An aspartate in an acidic loop stood out at this site, where the starting binder surrounded it with positive charge. It belonged to the target, a PemK-like, MazF-like toxin of a type II toxin-antitoxin system from Chitinophagaceae.

Target sequence: MAVNQRDVYLLPHPYGNNHGEPHPHIVLSVLEANQYENTFIAVMITSSSVTRDDFSFALYDQMFEKPLAKKNCHARMHLMTLSFGEDIDRPKINTMKIAPFKELMRSIGDLIFDYDFLPK

Starting minibinder, 66 residues: QTPFDIPLPEDPTVEEITAALERLEAVHEAVEEAGLPELSEEVAIAYNAGQRRITKLKFAIRRAQQ

Modelled complex:
Amino acid sequence: MAVNQRDVYLLPHPYGNNHGEPHPHIVLSVLEANQYENTFIAVMITSSSVTRDDFSFALYDQMFEKPLAKKNCHARMHLMTLSFGEDIDRPKINTMKIAPFKELMRSIGDLIFDYDFLPK
Amino acid sequence: QTPFDIPLPEDPTVEEITAALERLEAVHEAVEEAGLPELSEEVAIAYNAGQRRITKLKFAIRRAQQ
């Protein structure tokens, strides 16, 4: 079954020393896109202050239907994954509320997918 | 309007962008010191909007120097 936008799933970390360890991911892509191949586009949540950088989006408990498990959580906006519904082995753990999700998507658009600096 | 709404002139110089960036970073750090997890959703949204603007100004400076 295809995943819904704004839902949060535990998915394997995509690289490095933490490769394969479950981390929460926020689904960004719309259900209509996700249905085609049972795929979705998501961003990873981390609680490590050492990984905070220019592309960190700060996350707070009030942004979600349930409190976050850890303090100082951030979405890593530049580390988007193409993820597969077949890799989901646990139920969704949370859902991001609509207004904060819109702000997350605005930041992704403005920072990751910025094009205003390109020549005409 | 938020404390992160620091004005810039049209077509700002690198110096103007740098000064705005320094002011925004100071405001952002002050909000962090005040304890972000206890802030309302409205303030949390403004904080992330401020961070977005800080990052865009950093990139504008870097691109102007290339």

All structures here were computed, and every verdict on binding is a prediction from a modeled interface rather than a measurement.

The binder began with its second helix laid across the site. Its K58 and R62 formed salt bridges with that aspartate, target D54, while its R52 lay against the target helix carrying E103 and D110. Farther along the site, binder A44, Y47 and N48 covered target F57, A58 and Y60. Every swap below was in the binder, made on the current lead and compared with it.

## Design 1: A44->V and R63->P

Together, A44->V and R63->P were predicted to be harmful. A44 had rested on target Y60, and R63 had paired with target D114 and leaned on F117. Afterward, the binder could not be placed reliably. Proline may have disturbed the helix, or branched valine may have fitted poorly, but neither was tested alone.

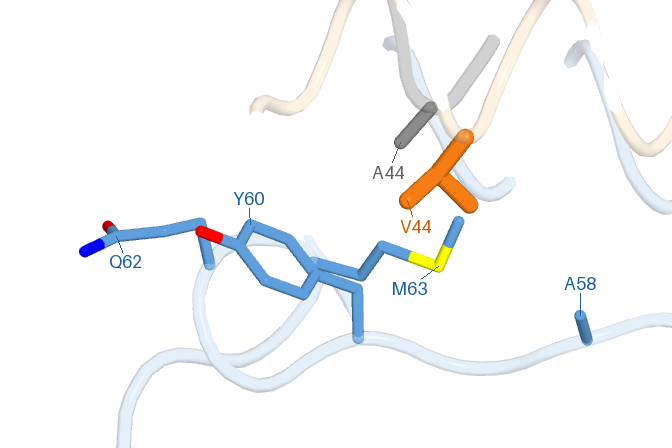
A44->V near target A58, Y60, Q62 and M63, with the old side chain gray, the new one orange and target residues blue. Here and below, any dashes link polar atoms that lie close in one sampled model; a bond that most other predictions lack is treated as absent in the text.

## Design 2: R52->Y

Computed binding went down with R52->Y. The arginine had formed salt bridges with target E103 and D110, hydrogen-bonded to S107 and lain against R106 and L111. Tyrosine yielded no trustworthy pose, so a poor fit of its rigid, uncharged ring was only a possible explanation.

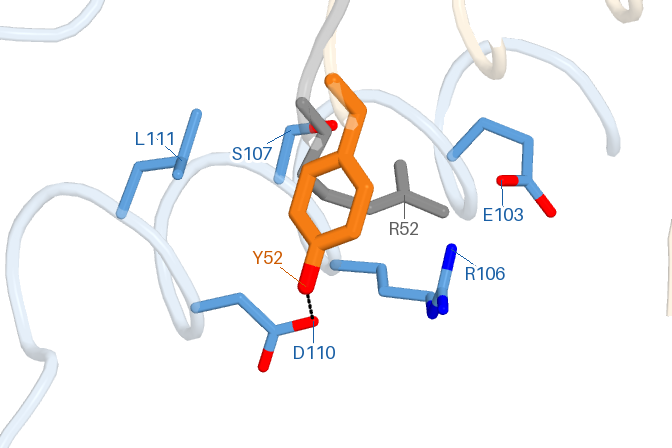
R52->Y beside target E103, R106, S107, D110 and L111.

## Design 3: Q51->R

Q51->R outperformed the start in silico by a wide margin and became the current lead. Glutamine had only grazed target S56, whereas arginine hydrogen-bonded to the backbone of both D53 and S56. Its longer reach and hydrogen-bond donors probably suited the backbone carbonyls there. Binder I45 also settled onto target A99 and P100, although binder R52 lost its bond to S107.

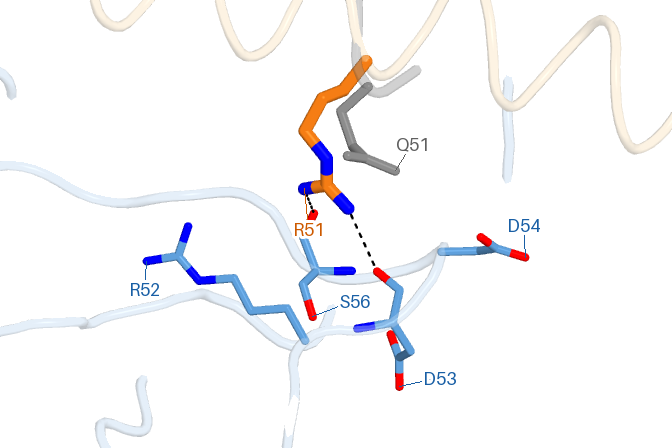
Q51->R with the target's R52, D53, D54 and S56.

## Design 4: A44->S and F59->D

The pair A44->S and F59->D was predicted to be harmless but no improvement, and was not kept. Serine sat on target Y60 as alanine had. Aspartate gave up the ring's packing against target D54, F55 and L111 and put negative charge near D54. A new salt bridge from binder K56 to target D116 may have compensated.

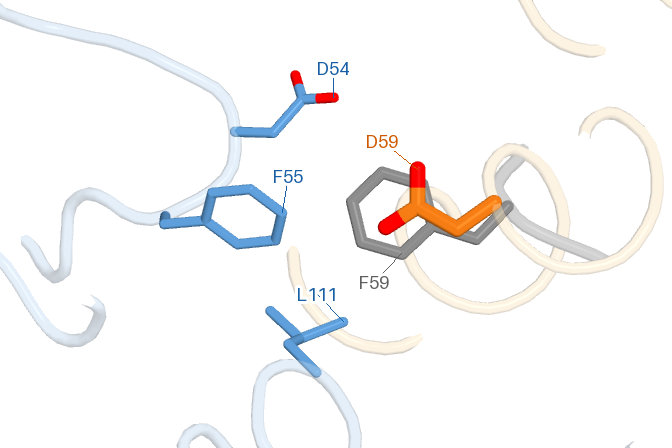
F59->D near target D54, F55 and L111.

## Design 5: N48->S

By the model, N48->S made the design less likely to bind. Asparagine had touched target F57 and A58 and hydrogen-bonded to the A58 backbone. Serine kept only the F57 contact, apparently too short to make that bond, and binder Y47 also came away from A58.

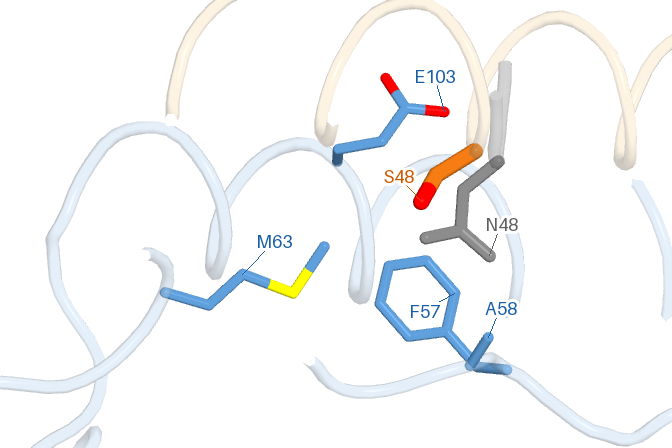
N48->S with target F57, A58, M63 and E103.

## Design 6: N48->R

N48->R underperformed badly in silico. In place of asparagine's fit against the target strand at F57 and A58, there was no dependable complex to inspect. Arginine was plausibly too large for this spot.

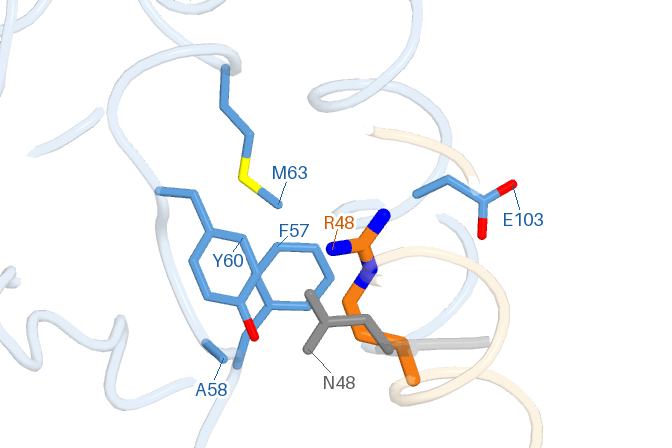
N48->R among target F57, A58, Y60, M63 and E103.

## Design 7: S40->A and A49->R

With S40->A and A49->R, computed binding went up, and both entered the current lead. The old residues had only brushed the target. Now A40 packed against target Q62, and R49 formed a salt bridge with target E103, a natural partner for a long, positive side chain. H28 and E32 on the binder's first helix also gained hydrogen bonds to Q62. Either swap, or both, could have supplied the benefit.

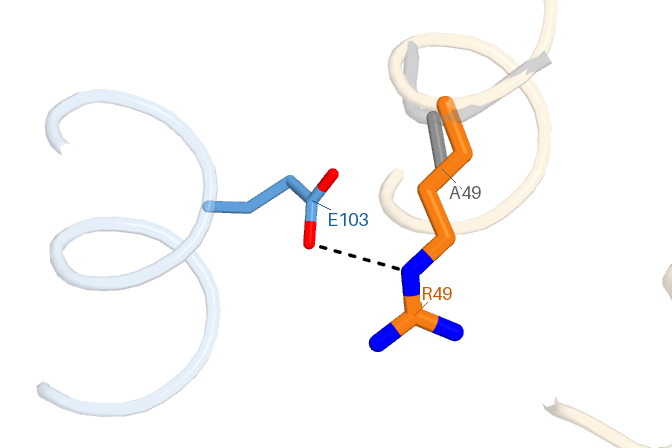
A49->R beside target E103.

## Design 8: P12->A and N48->S

Combining P12->A with N48->S was predicted to be helpful, and both were carried forward. Position 12, in a binder loop, had no lasting target contact before or after, and serine again lost the bond to target A58. Elsewhere, binder Y47 gained contact with target Y60, R52 with the E103 backbone and K56 with D110, while I45 left P100.

Since N48->S alone had hurt in design 5, the difference may have come from the altered loop or from the swaps adopted in between.

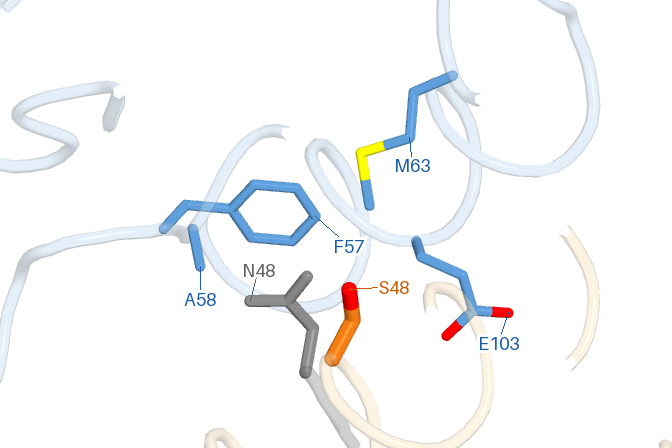
N48->S shown with target F57, A58, M63 and E103.

## Design 9: E41->S and R63->L

Computed binding fell sharply after E41->S and R63->L. Each removed a salt bridge, to target K97 and D114 respectively. Serine merely skimmed target Q62, although leucine still lay on F117. Losing charge pairs at both ends of the interface was a likely cause, but their shares could not be separated.

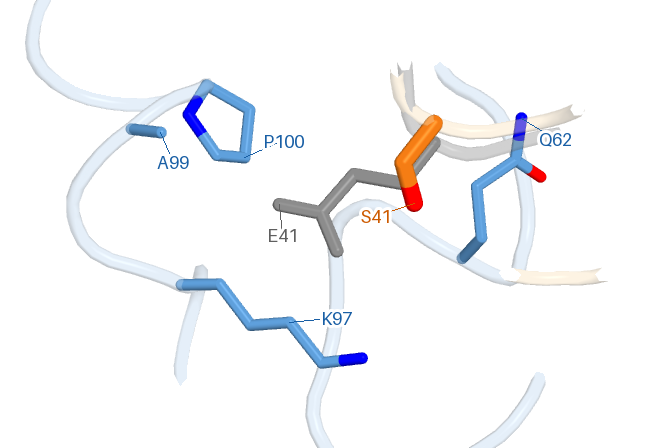
E41->S near target Q62, K97, A99 and P100.

## Design 10: R51->M and R52->K

The model rated the design with R51->M and R52->K far less likely to bind. Methionine lost the backbone bonds to target D53 and S56. Lysine preserved the salt bridges to target E103 and D110, but not the hydrogen bonds to S107 and the E103 backbone. Design 3 made the loss of R51 the stronger suspect, without clearing the lysine.

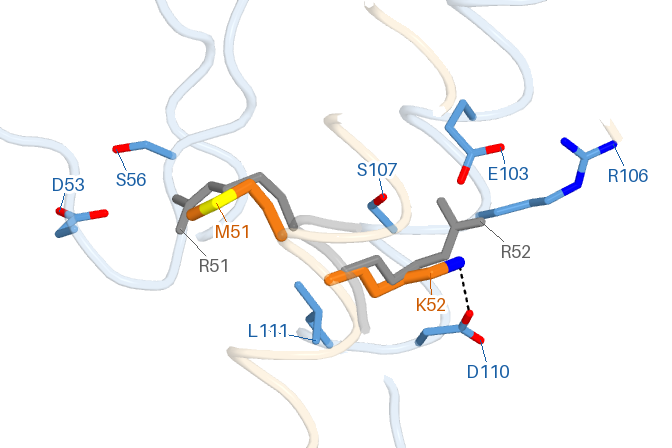
R51->M and R52->K with target D53, S56, E103, S107 and D110.

## Design 11: Y47->V and F59->M

Y47->V with F59->M left computed binding about level, so the current lead stayed. Valine held on to target Y60 but not A58, and methionine kept target F55 while trading D54 for L111. Both positions seemed to accept other hydrophobic side chains, even though binder R51 lost its bond to D53.

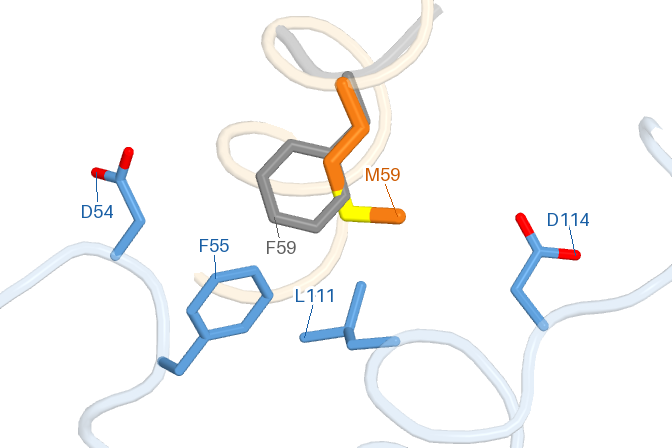
F59->M near target D54, F55, L111 and D114.

## Design 12: V27->I

V27->I made no real difference in silico and was not adopted. Neither residue engaged the target steadily from this first-helix position, consistent with a mild change outside the interface.

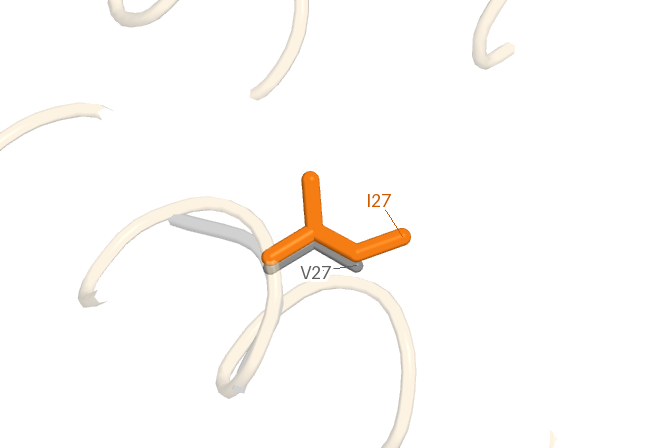
V27->I, with no target residue close enough to draw.

## Design 13: R52->Y and F59->M

Pairing R52->Y with F59->M was predicted to be harmful. Tyrosine lay along the target helix and hydrogen-bonded to D110, but arginine's salt bridges were gone, and binder K56 lost its hold on D110 and L111. Methionine touched target F55 and L111, as it had when tolerated in design 11. That and design 2 pointed toward the tyrosine.

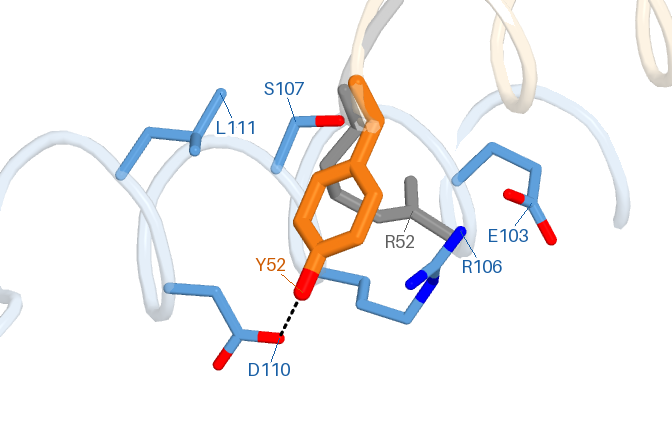
R52->Y shown with target E103, R106, S107, D110 and L111.

## Design 14: Y47->H and R52->L

By the model, Y47->H plus R52->L was about as likely to bind as the current lead, which was retained. Histidine left target A58 but added a hydrogen bond to Y60. Leucine lost arginine's polar contacts yet still packed against target R106, S107, D110 and L111. Packing may therefore have been much of position 52's job, or the histidine may have offset a loss.

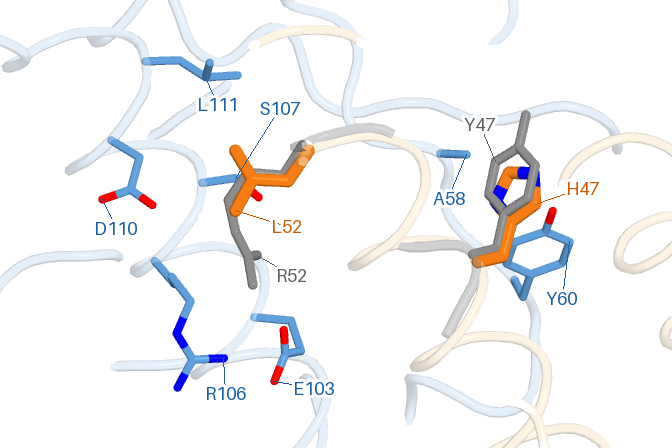
Y47->H and R52->L with target A58, Y60, R106, S107, D110 and L111.

## Design 15: L39->E

L39->E sent computed binding steeply down. Neither residue made steady contact with the target, so direct contacts did not explain it. However, binder H28 and E32 lost their hydrogen bonds to target Q62, suggesting that a charge in place of leucine disturbed how the binder's helices sat together.

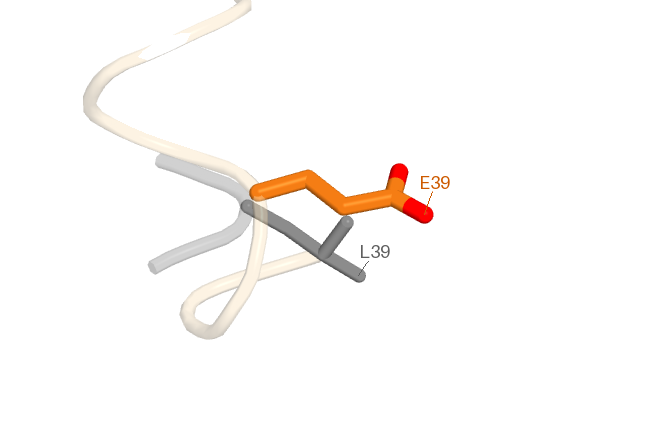
L39->E, with no target residue within drawing range.

## Design 16: R49->E and R63->Y

R49->E and R63->Y together greatly underperformed in silico. Glutamate turned a salt bridge with target E103 into a meeting of like charges, while tyrosine kept target F117 but lost the pairing with D114. Both removed positive charge facing an acidic surface, which probably explained the drop.

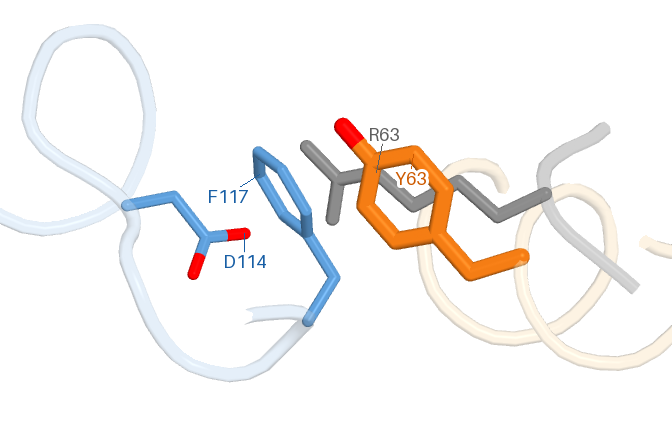
R63->Y beside target D114 and F117.

## The final design and what the target wanted

The best overall was design 8, carrying P12->A, S40->A, N48->S, A49->R and Q51->R. It was predicted to bind far better than the start, with a confidently modeled interface.

Final sequence: QTPFDIPLPEDATVEEITAALERLEAVHEAVEEAGLPELAEEVAIAYSRGRRRITKLKFAIRRAQQ

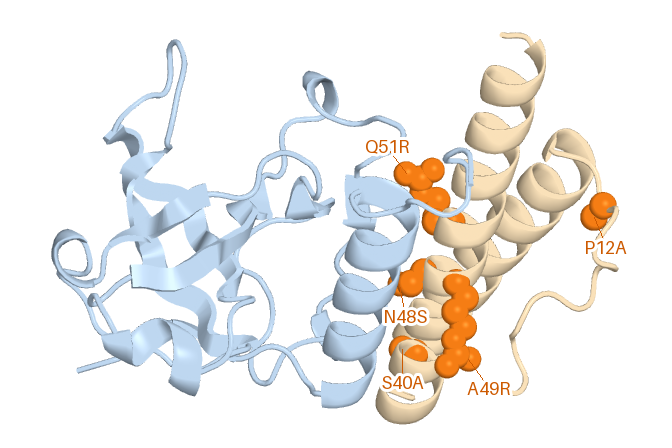
The whole final complex, with the target pale blue, the binder pale orange and side chains that differ from the start as orange spheres.

The predictions favored a helix presenting positive side chains to the target's acidic loop and helix. Arginine at binder position 51, reaching the backbone of target D53 and S56, had the clearest support. Binder R49 facing E103, R63 facing D114 and the oppositely charged E41 facing K97 also looked valuable, though they were changed only in paired swaps. Binder K58 and R62 paired with target D54 but were never varied.

Binder position 52 suited arginine, with leucine tolerated alongside H47. Small residues served at 40 and 44, against target Q62 and Y60, and position 48 took asparagine or serine depending on the rest of the design. Positions 47 and 59 were more forgiving.

The predictions argued against arginine at 48, tyrosine at 52, and combinations that removed the outer salt bridges or set an acid against target E103. They also favored keeping leucine over glutamate at binder position 39, even though it had no steady contact with the target.